Designing a helical minibinder against a cyanobacterial toxin

A phenylalanine near the end of the target's C-terminal loop is the landmark of this site, which also takes in a small sheet and a helix bearing basic side chains. The target is a toxin from the Cyanobacteriota/Melainabacteria group, possibly one domain of it. Every structure here, and every gain, loss or tie, is a computational estimate, not a measurement.

Target: MSRLKFANTARKDLQQIHDFISEDNEVAAERVIDSLESRCRTLVDMPHVGRKRDELAPGLRSVTQGNYVILYISTASGVFIVRVLHSKMDIENIPLFDS

Starting binder: MSKREKELIEKIKEAEEDIKEDIEDLKFLTKSLIKDLKKLKKAIKKGASEKEIKKIKKDIRKDKGFIRIVSKQLVNAIEKRKKAKKKLKQ

The predicted pose of the binder on its target:
Amino acid sequence: MSRLKFANTARKDLQQIHDFISEDNEVAAERVIDSLESRCRTLVDMPHVGRKRDELAPGLRSVTQGNYVILYISTASGVFIVRVLHSKMDIENIPLFDS
Amino acid sequence: MSKREKELIEKIKEAEEDIKEDIEDLKFLTKSLIKDLKKLKKAIKKGASEKEIKKIKKDIRKDKGFIRIVSKQLVNAIEKRKKAKKKLKQ
């Protein structure tokens, strides 16, 4: 059965989103995070539903959820979530991985 | 404990979490690469089309690319931990 894995970068993105929203409303922050994680889980069953983003990295795809864009790849081990970014961000200039 | 020492300890904890998470990412991606390599070996052995082989090779390149990036992140996290531990001893 295909698995879902959040990259370290995506986990940090989700934490940052949670922290930003929770400054005003912790309940809203939790609901946004839950919706993003739920959207990611749907990708396991339909991994090719996302728009191809090969210009950013080979095999990369994107879907939207609310004001956010989820960047992911489909692999033989399952779906790997690379980043979760606000839709107004200039995705082409944001590094996919930064450590 | 000083503010400096508290900040260094927190940097060490963050780096240790990054190391753990980067290793789990590599495990996931490495399993994918192994599966794709097995697919390629089977496809070649049964005389699969050039198109099918090309697709599997593309998947292998994708796996290798992401492994390389995450490996670099892991090395960086290890160096951050080493640096912070050195400063804490000073």
């Amino acid at each position: 059965m295909s698995r879902l894995k959040f990259a370290n970068t995506a986990r940090k993105d989700l934490q940052q989103i949670h922290d930003f929203i929770s400054e005003d409303n912790e309940v809203a922050a939790e609901r946004v995070i839950d919706s993003l994680e739920s959207r990611c889980r749907t990708l396991v069953d339909m991994p090719h539903v996302g728009r191809k983003r090969d210009e950013l990295a080979p095999g990369l795809r994107s879907v939207t959820q609310g004001n956010y864009v989820i960047l992911y790849i489909s692999t033989a081990s399952g779906v790997f979530i690379v980043r979760v970014l606000h839709s107004k961000m200039d995705i082409e200039n944001i590094p996919l991985f930064d450590s | 404990m000083s503010k400096r020492e508290k900040e260094l300890i927190e940097k060490i904890k963050e780096a240790e979490e990054d190391i753990k998470e980067d290793i789990e990412d590599l495990k996931f991606l490495t399993k994918s690469l192994i599966k794709d390599l097995k697919k390629l070996k089977k496809a070649i052995k049964k005389g699969a089309s050039e198109k099918e082989i090309k697709k599997i090779k593309k998947d292998i390149r994708k796996d290798k690319g992401f492994i390389r990036i995450v490996s670099k992140q892991l090395v960086n996290a290890i160096e951050k931990r080493k640096k912070a531990k050195k400063k804490l001893k000073q």

The binder's first helix runs from the target's Asn8, Arg11 and Lys12 across Phe80 to the loop at Ala76 and Ser77. Its second helix meets the target's Ile73 and that landmark, Phe97. Each candidate is built on and compared with the template, the best design so far. All changes are in the binder.

1. F28W, K31G and K62R come together. In the first helix, Phe28 lies against the target's Lys5 and Ser77 through Phe80, and Lys31 grazes Ser77; in the second, Lys62 hydrogen-bonds to the target's Ser74 backbone. The modelled interface improves, and this becomes the template. Trp28 additionally reaches the target's Met1 and Thr75 and bonds to the Ser2 backbone, while Arg62 keeps its bond and adds Gly59, Ile73 and Thr75. Gly31 contributes little contact. Broader coverage probably helps, though the credit cannot be divided.

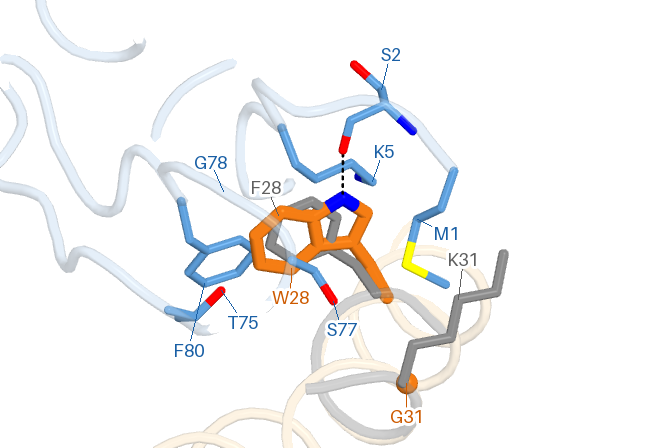
F28W and K31G, with old side chains gray, new ones orange, and target residues including Met1, Ser2, Lys5 and Phe80 blue. In every panel, a dashed line is a polar contact in that particular model; the text counts only contacts that most of the models share.

2. D25Y is paired with S32N. Asp25 forms a salt bridge with the target's Lys5, bonds to the Asn8 backbone and touches Ala7 and Phe80; Ser32 bonds to the target's Thr75 and Ser77. The pair is predicted to destabilize the complex severely, and no reliable binding mode emerges. Trading a small carboxylate for a bulky neutral ring is a plausible cause.

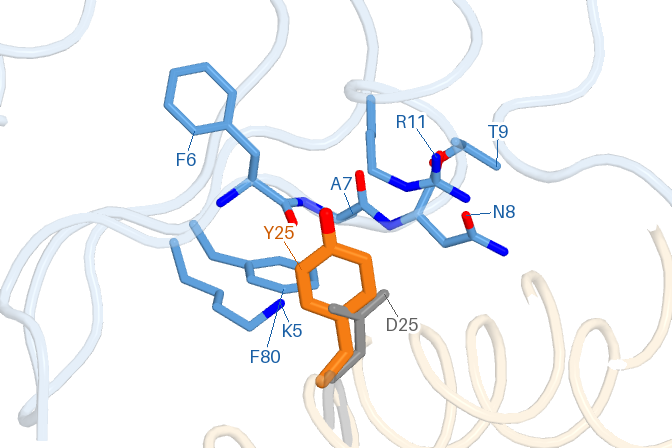
D25Y laid onto the template's pose, near the target's Lys5, Ala7, Asn8 and Phe80.

3. L29P, F66Y and Q73M alter both helices. Leu29 rests on the target's Phe80, Phe66 on Ala57, Ile73 and Phe97, and Gln73 on Phe97. This candidate underperforms badly in silico. Its placement is uncertain, but proline, which cannot donate a helical backbone hydrogen bond, is a natural suspect.

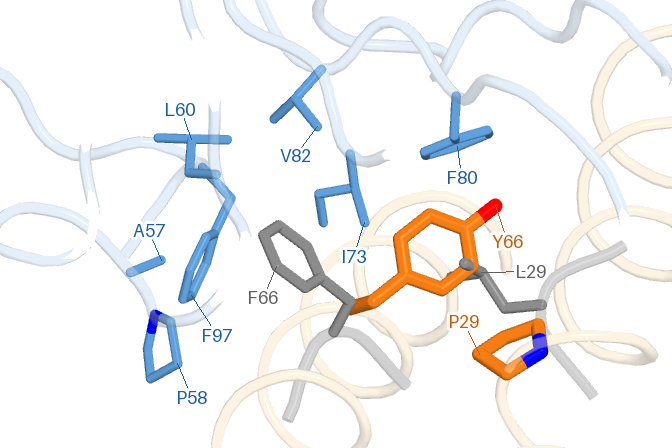
F66Y and L29P with the target's Ala57, Ile73, Phe80 and Phe97.

4. D18E and D25E each lengthen an acid by one methylene. Asp18 bonds to the target's Asn8 and pairs with Lys12, while Asp25 pairs with Lys5. By the model, the candidate is far less likely to bind, and it finds no dependable position. Since charge is conserved, reach seems to matter at one or both sites.

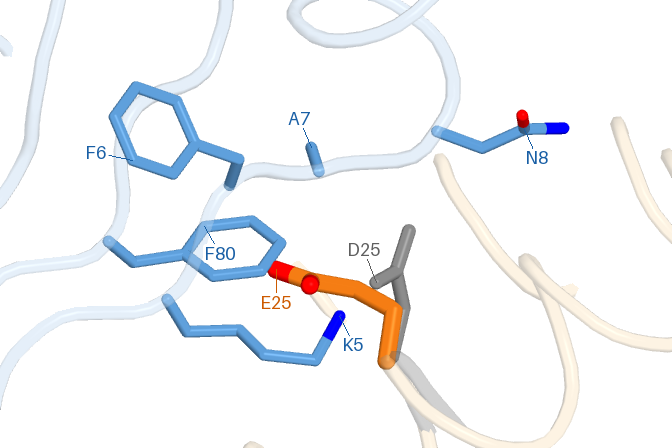
D25E laid onto the template's pose, beside the target's Lys5, Asn8 and Phe80.

5. D18K and S32K put lysines where Asp18 meets the target's Asn8 and Lys12 and where Ser32 meets its Thr75 and Ser77. The modelled interface deteriorates sharply, leaving no trustworthy structure. Lys18 would face a like charge, and Lys32 may crowd the target's loop; either could be responsible.

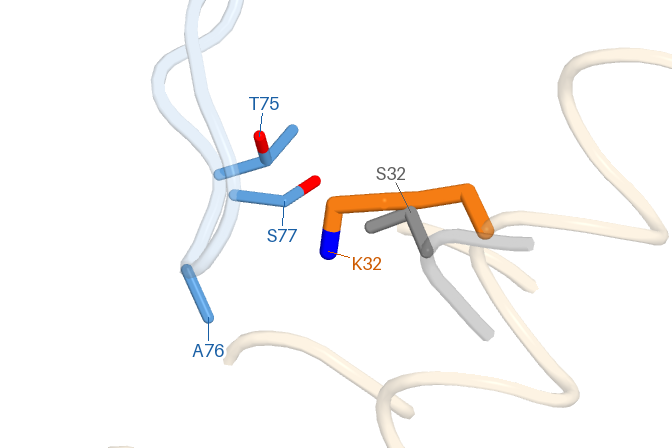
S32K beside the target's Thr75, Ala76 and Ser77.

6. D18W alone replaces the aspartate that engages the target's Asn8 and Lys12. Strong destabilization of the complex is predicted. The indole lies against the target's Asn8, Thr9, Lys12 and Asp98, but the hydrogen bond and salt bridge are gone. Extra surface apparently cannot replace polar pairing here.

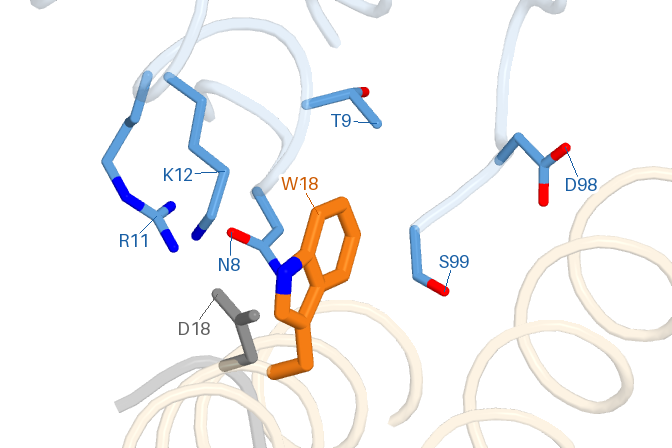
D18W with the target's Asn8, Thr9, Lys12 and Asp98.

7. Q73A trims a second-helix glutamine that leans on the target's Phe97. The candidate outperforms in silico and is adopted as the template. Ala73 only brushes the target's Ser99, so new contacts do not explain the gain. Alanine may favor the helix or leave the target's tail more room.

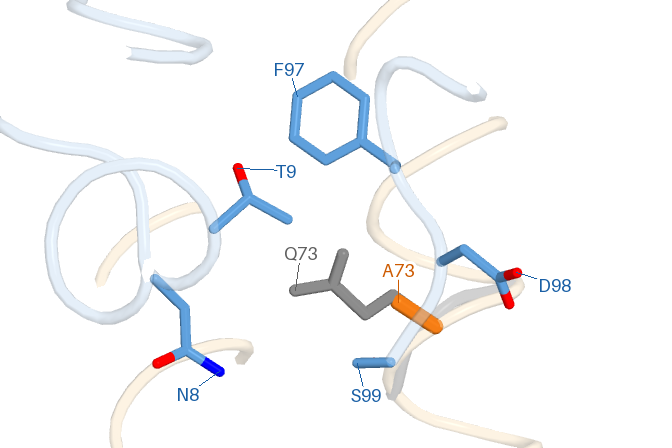
Q73A near the target's Phe97, Asp98 and Ser99.

8. D36E accompanies I69Q. Asp36, in the first helix, skims the target's Ala76, and Ile69, in the second, sits against Phe97. The model makes this candidate much less likely to bind and cannot settle its position. A polar amide replacing a hydrocarbon beside the aromatic ring is the likelier culprit, though neither change is isolated.

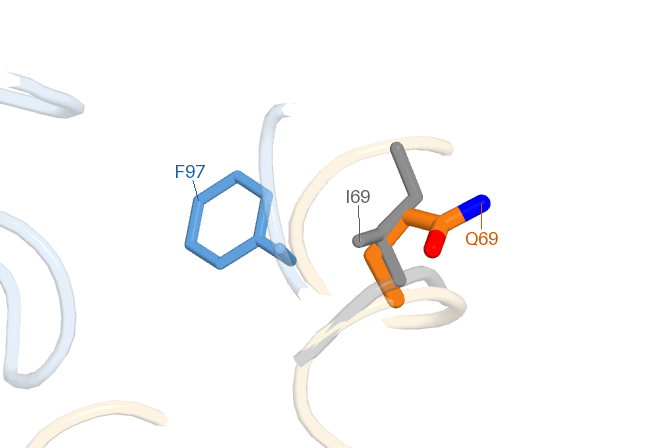
I69Q laid onto the template's pose, next to the target's Phe97.

9. D25M comes with A73S. Asp25 links to the target's Lys5 and Asn8, whereas Ala73 just reaches its Ser99. There is a large deterioration in the modelled interface. Met25 still touches the target's Ala7 and Phe80 but loses both polar links, and Ser73 has no lasting contact. A new salt bridge from the binder's Glu21 to the target's Arg11 does not compensate, suggesting that the aspartate's links are hard to replace.

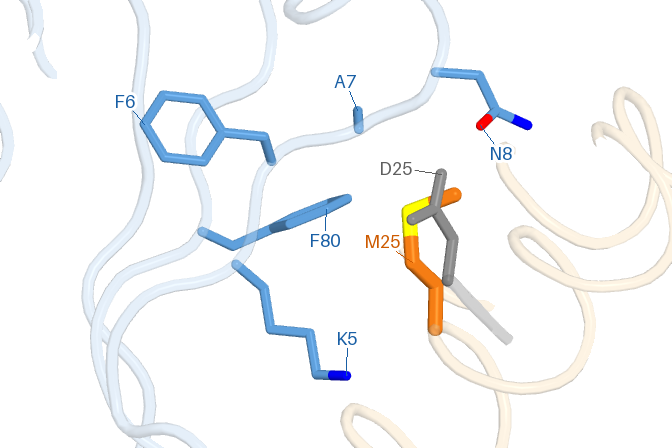
D25M with the target's Lys5, Ala7, Asn8 and Phe80.

10. E17N changes a first-helix glutamate in glancing contact with the target's Arg11. Performance in silico is essentially unchanged, and the template stays. Asn17 makes no steady contact, while the binder's Glu21 now pairs with that arginine, perhaps making the first acid redundant.

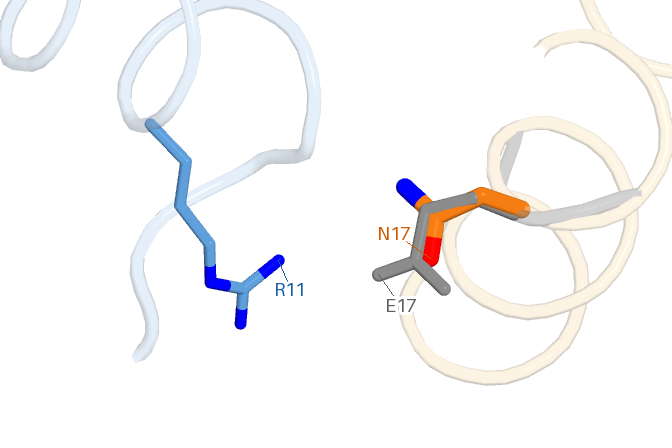
E17N near the target's Arg11.

11. D22N neutralizes a first-helix aspartate that hydrogen-bonds to the target's Asn8. The candidate is about as likely to bind, by the model, and is not carried forward. Asn22 keeps only a faint contact with that residue, so the bond appears dispensable.

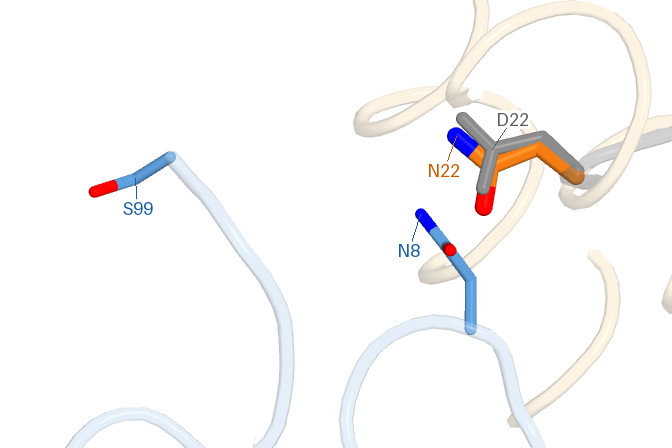
D22N with the target's Asn8 and Ser99.

12. L29F and F66Y enlarge two nonpolar residues: Leu29, against the target's Phe80, and Phe66, now among its Ala57, Ile73, Val82 and Phe97. Together they are predicted to destabilize the complex. Phe29 finds no new partner. Tyr66 bonds to the target's Pro58 backbone but loses Ala57 and Val82, and the binder's Arg62 leaves the target's Gly59. The new bond may cost more in nonpolar fit than it returns.

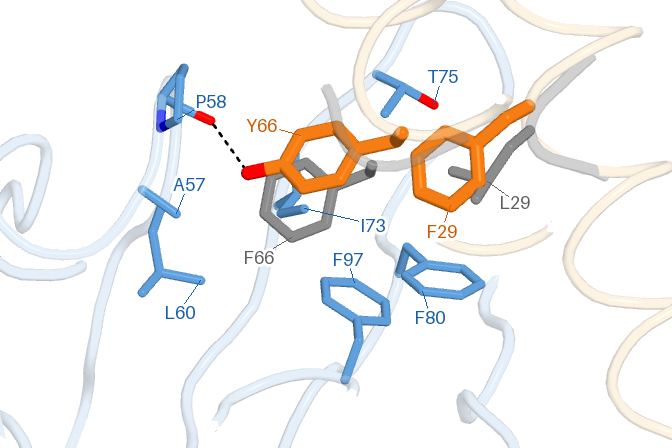
F66Y and L29F with the target's Pro58, Ile73, Phe80 and Phe97.

13. E21Q and E24P affect the first helix, where Glu21 rests against the target's Asn8 and Glu24 grazes Lys5. The candidate underperforms in silico. Gln21 touches the target's Asn8 and Arg11, and Pro24 remains marginal, so the contacts explain little. Helix strain from proline, or less negative charge facing a basic surface, could account for it.

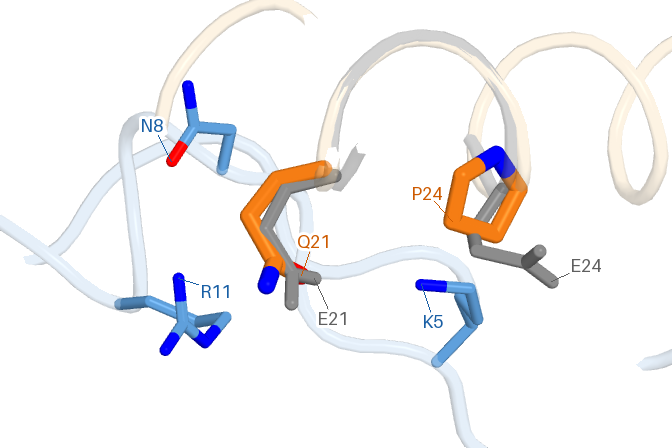
E21Q and E24P near the target's Lys5, Asn8 and Arg11.

14. E21L, G31E and F66L are combined. Glu21 touches the target's Asn8, Gly31 skims Ser77, and Phe66 occupies the patch between Ala57 and Phe97. The modelled interface deteriorates greatly. Leu21 meets the target's Asn8 and Arg11, and Glu31 remains peripheral. Leu66 retains the target's Ile73 and Phe97 but no longer reaches Ala57 or Val82. An underfilled patch is one likely contributor.

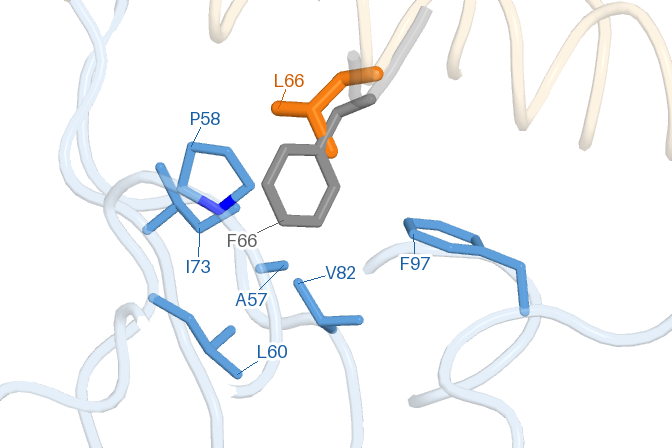
F66L with the target's Ala57, Ile73, Val82 and Phe97.

15. V70L and N76Q lengthen two second-helix residues, Val70 against the target's Phe97 and Asn76 at the edge of its Ser99. By the model, binding becomes less likely. Yet Leu70 adds the target's Phe80 and Gln76 hydrogen-bonds to Ser99, so the contacts offer no explanation.

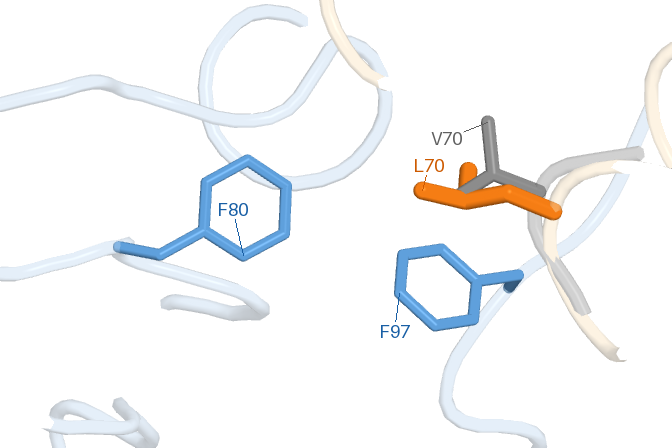
V70L with the target's Phe80 and Phe97.

16. W28V shrinks the tryptophan spread over the target's Lys5, Thr75 and Ser77 through Phe80. This single change is predicted to destabilize the complex drastically, and no credible binding mode remains. Valine is presumably too small for a surface that phenylalanine and tryptophan can both cover.

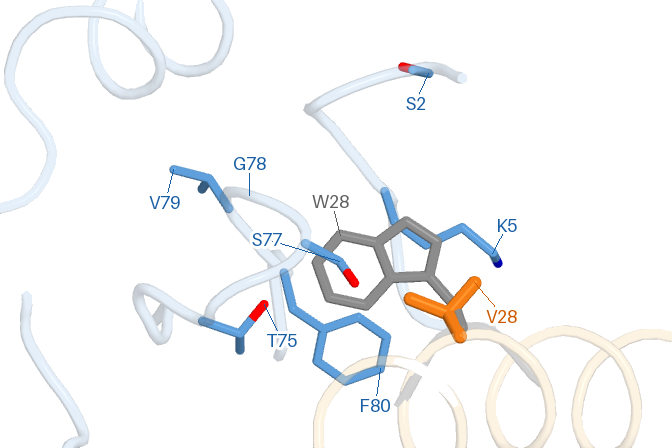
W28V laid onto the template's pose, near the target's Lys5, Thr75, Ser77 and Phe80.

17. V70M alone replaces the valine touching the target's Phe97. In silico, it underperforms the template. Met70 keeps that contact, but the binder's Phe66 loses the target's Val82. Taken with the leucine candidate, this suggests that longer side chains fit less well here.

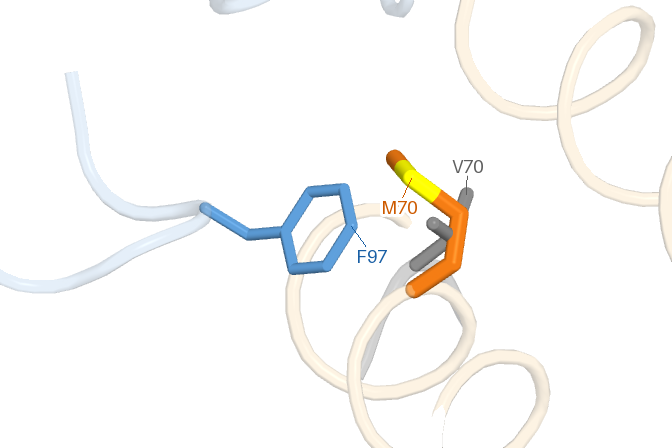
V70M beside the target's Phe97.

18. S32A is joined by I69M. Ser32 bonds to the target's Thr75, Ala76 and Ser77, and Ile69 lies against its Phe97. The pair is predicted to stabilize the complex and becomes the template. Ala32 nestles against the target's Thr75 and keeps the backbone bond to Ser77, so the hydroxyl is evidently not required. Met69 stays on the target's Phe97, and the binder's Phe66 now also reaches the target's Leu60. A closer nonpolar fit may be responsible, from either change or both.

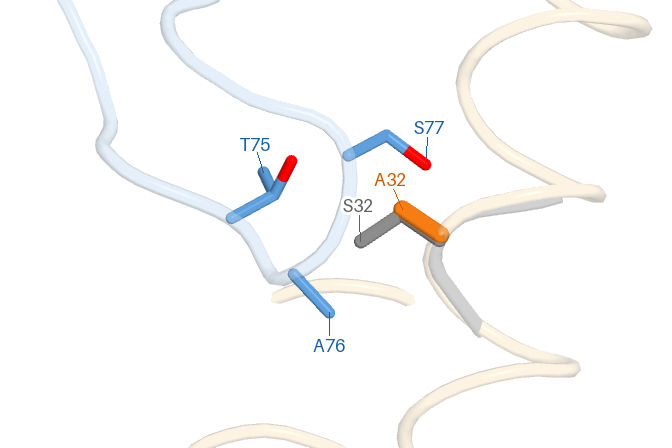
S32A with the target's Thr75, Ala76 and Ser77.

19. R62N shortens the arginine that lies along the target's Gly59, Ile73 and Thr75 and bonds to the Ser74 backbone. The model rates the candidate far less likely to bind. The binder takes a different position, with Asn62 bonding to the target's Leu56 backbone and touching Ala57 and Pro58. Asparagine probably lacks the reach that lysine and arginine share.

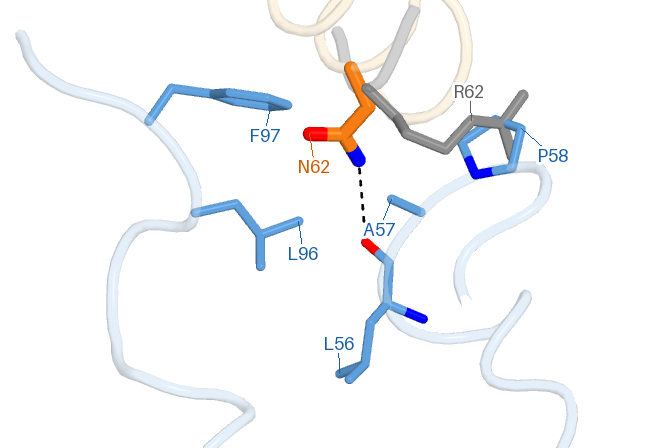
R62N with the old binder laid onto the new pose, near the target's Leu56, Ala57 and Pro58.

The best design overall is candidate 18, carrying F28W, K31G, S32A, K62R, I69M and Q73A. It far outperforms the starting binder in silico, and its interface is predicted with confidence.

Final binder: MSKREKELIEKIKEAEEDIKEDIEDLKWLTGALIKDLKKLKKAIKKGASEKEIKKIKKDIRRDKGFIRMVSKALVNAIEKRKKAKKKLKQ

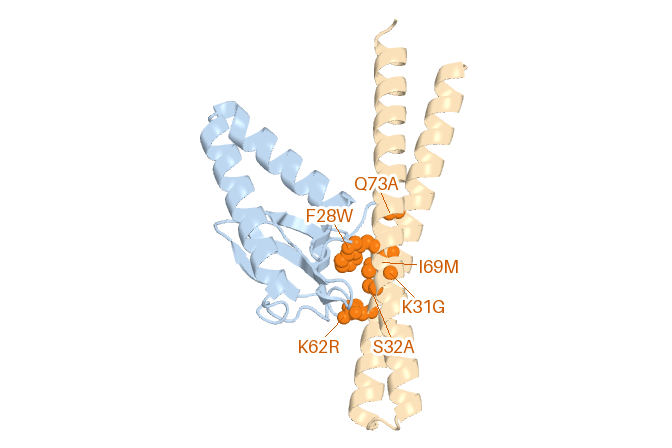
The final complex, with the target pale blue, the binder pale orange and side chains that differ from the start as orange spheres.

On the binder's first helix, the predictions favor aspartates at 18 and 25, facing the target's Lys12, Asn8 and Lys5, although only position 18 is tested alone. They favor a large aromatic at 28 and leucine at 29 over the target's Phe80, and a small residue at 32 against its Thr75 to Ser77 loop. Binder positions 17 and 22 tolerate asparagine.

On the second helix, they favor a long basic side chain at 62 reaching the target's Ser74 backbone. Around the target's Phe97, the preferred set is phenylalanine at 66, methionine or isoleucine at 69, compact valine at 70 and alanine at 73. The computed results argue against shrinking 28 or 62, replacing the paired aspartates or enlarging 70 and, less directly, against helical prolines and polar groups at 66 or 69. Added contact alone does not ensure a better predicted complex.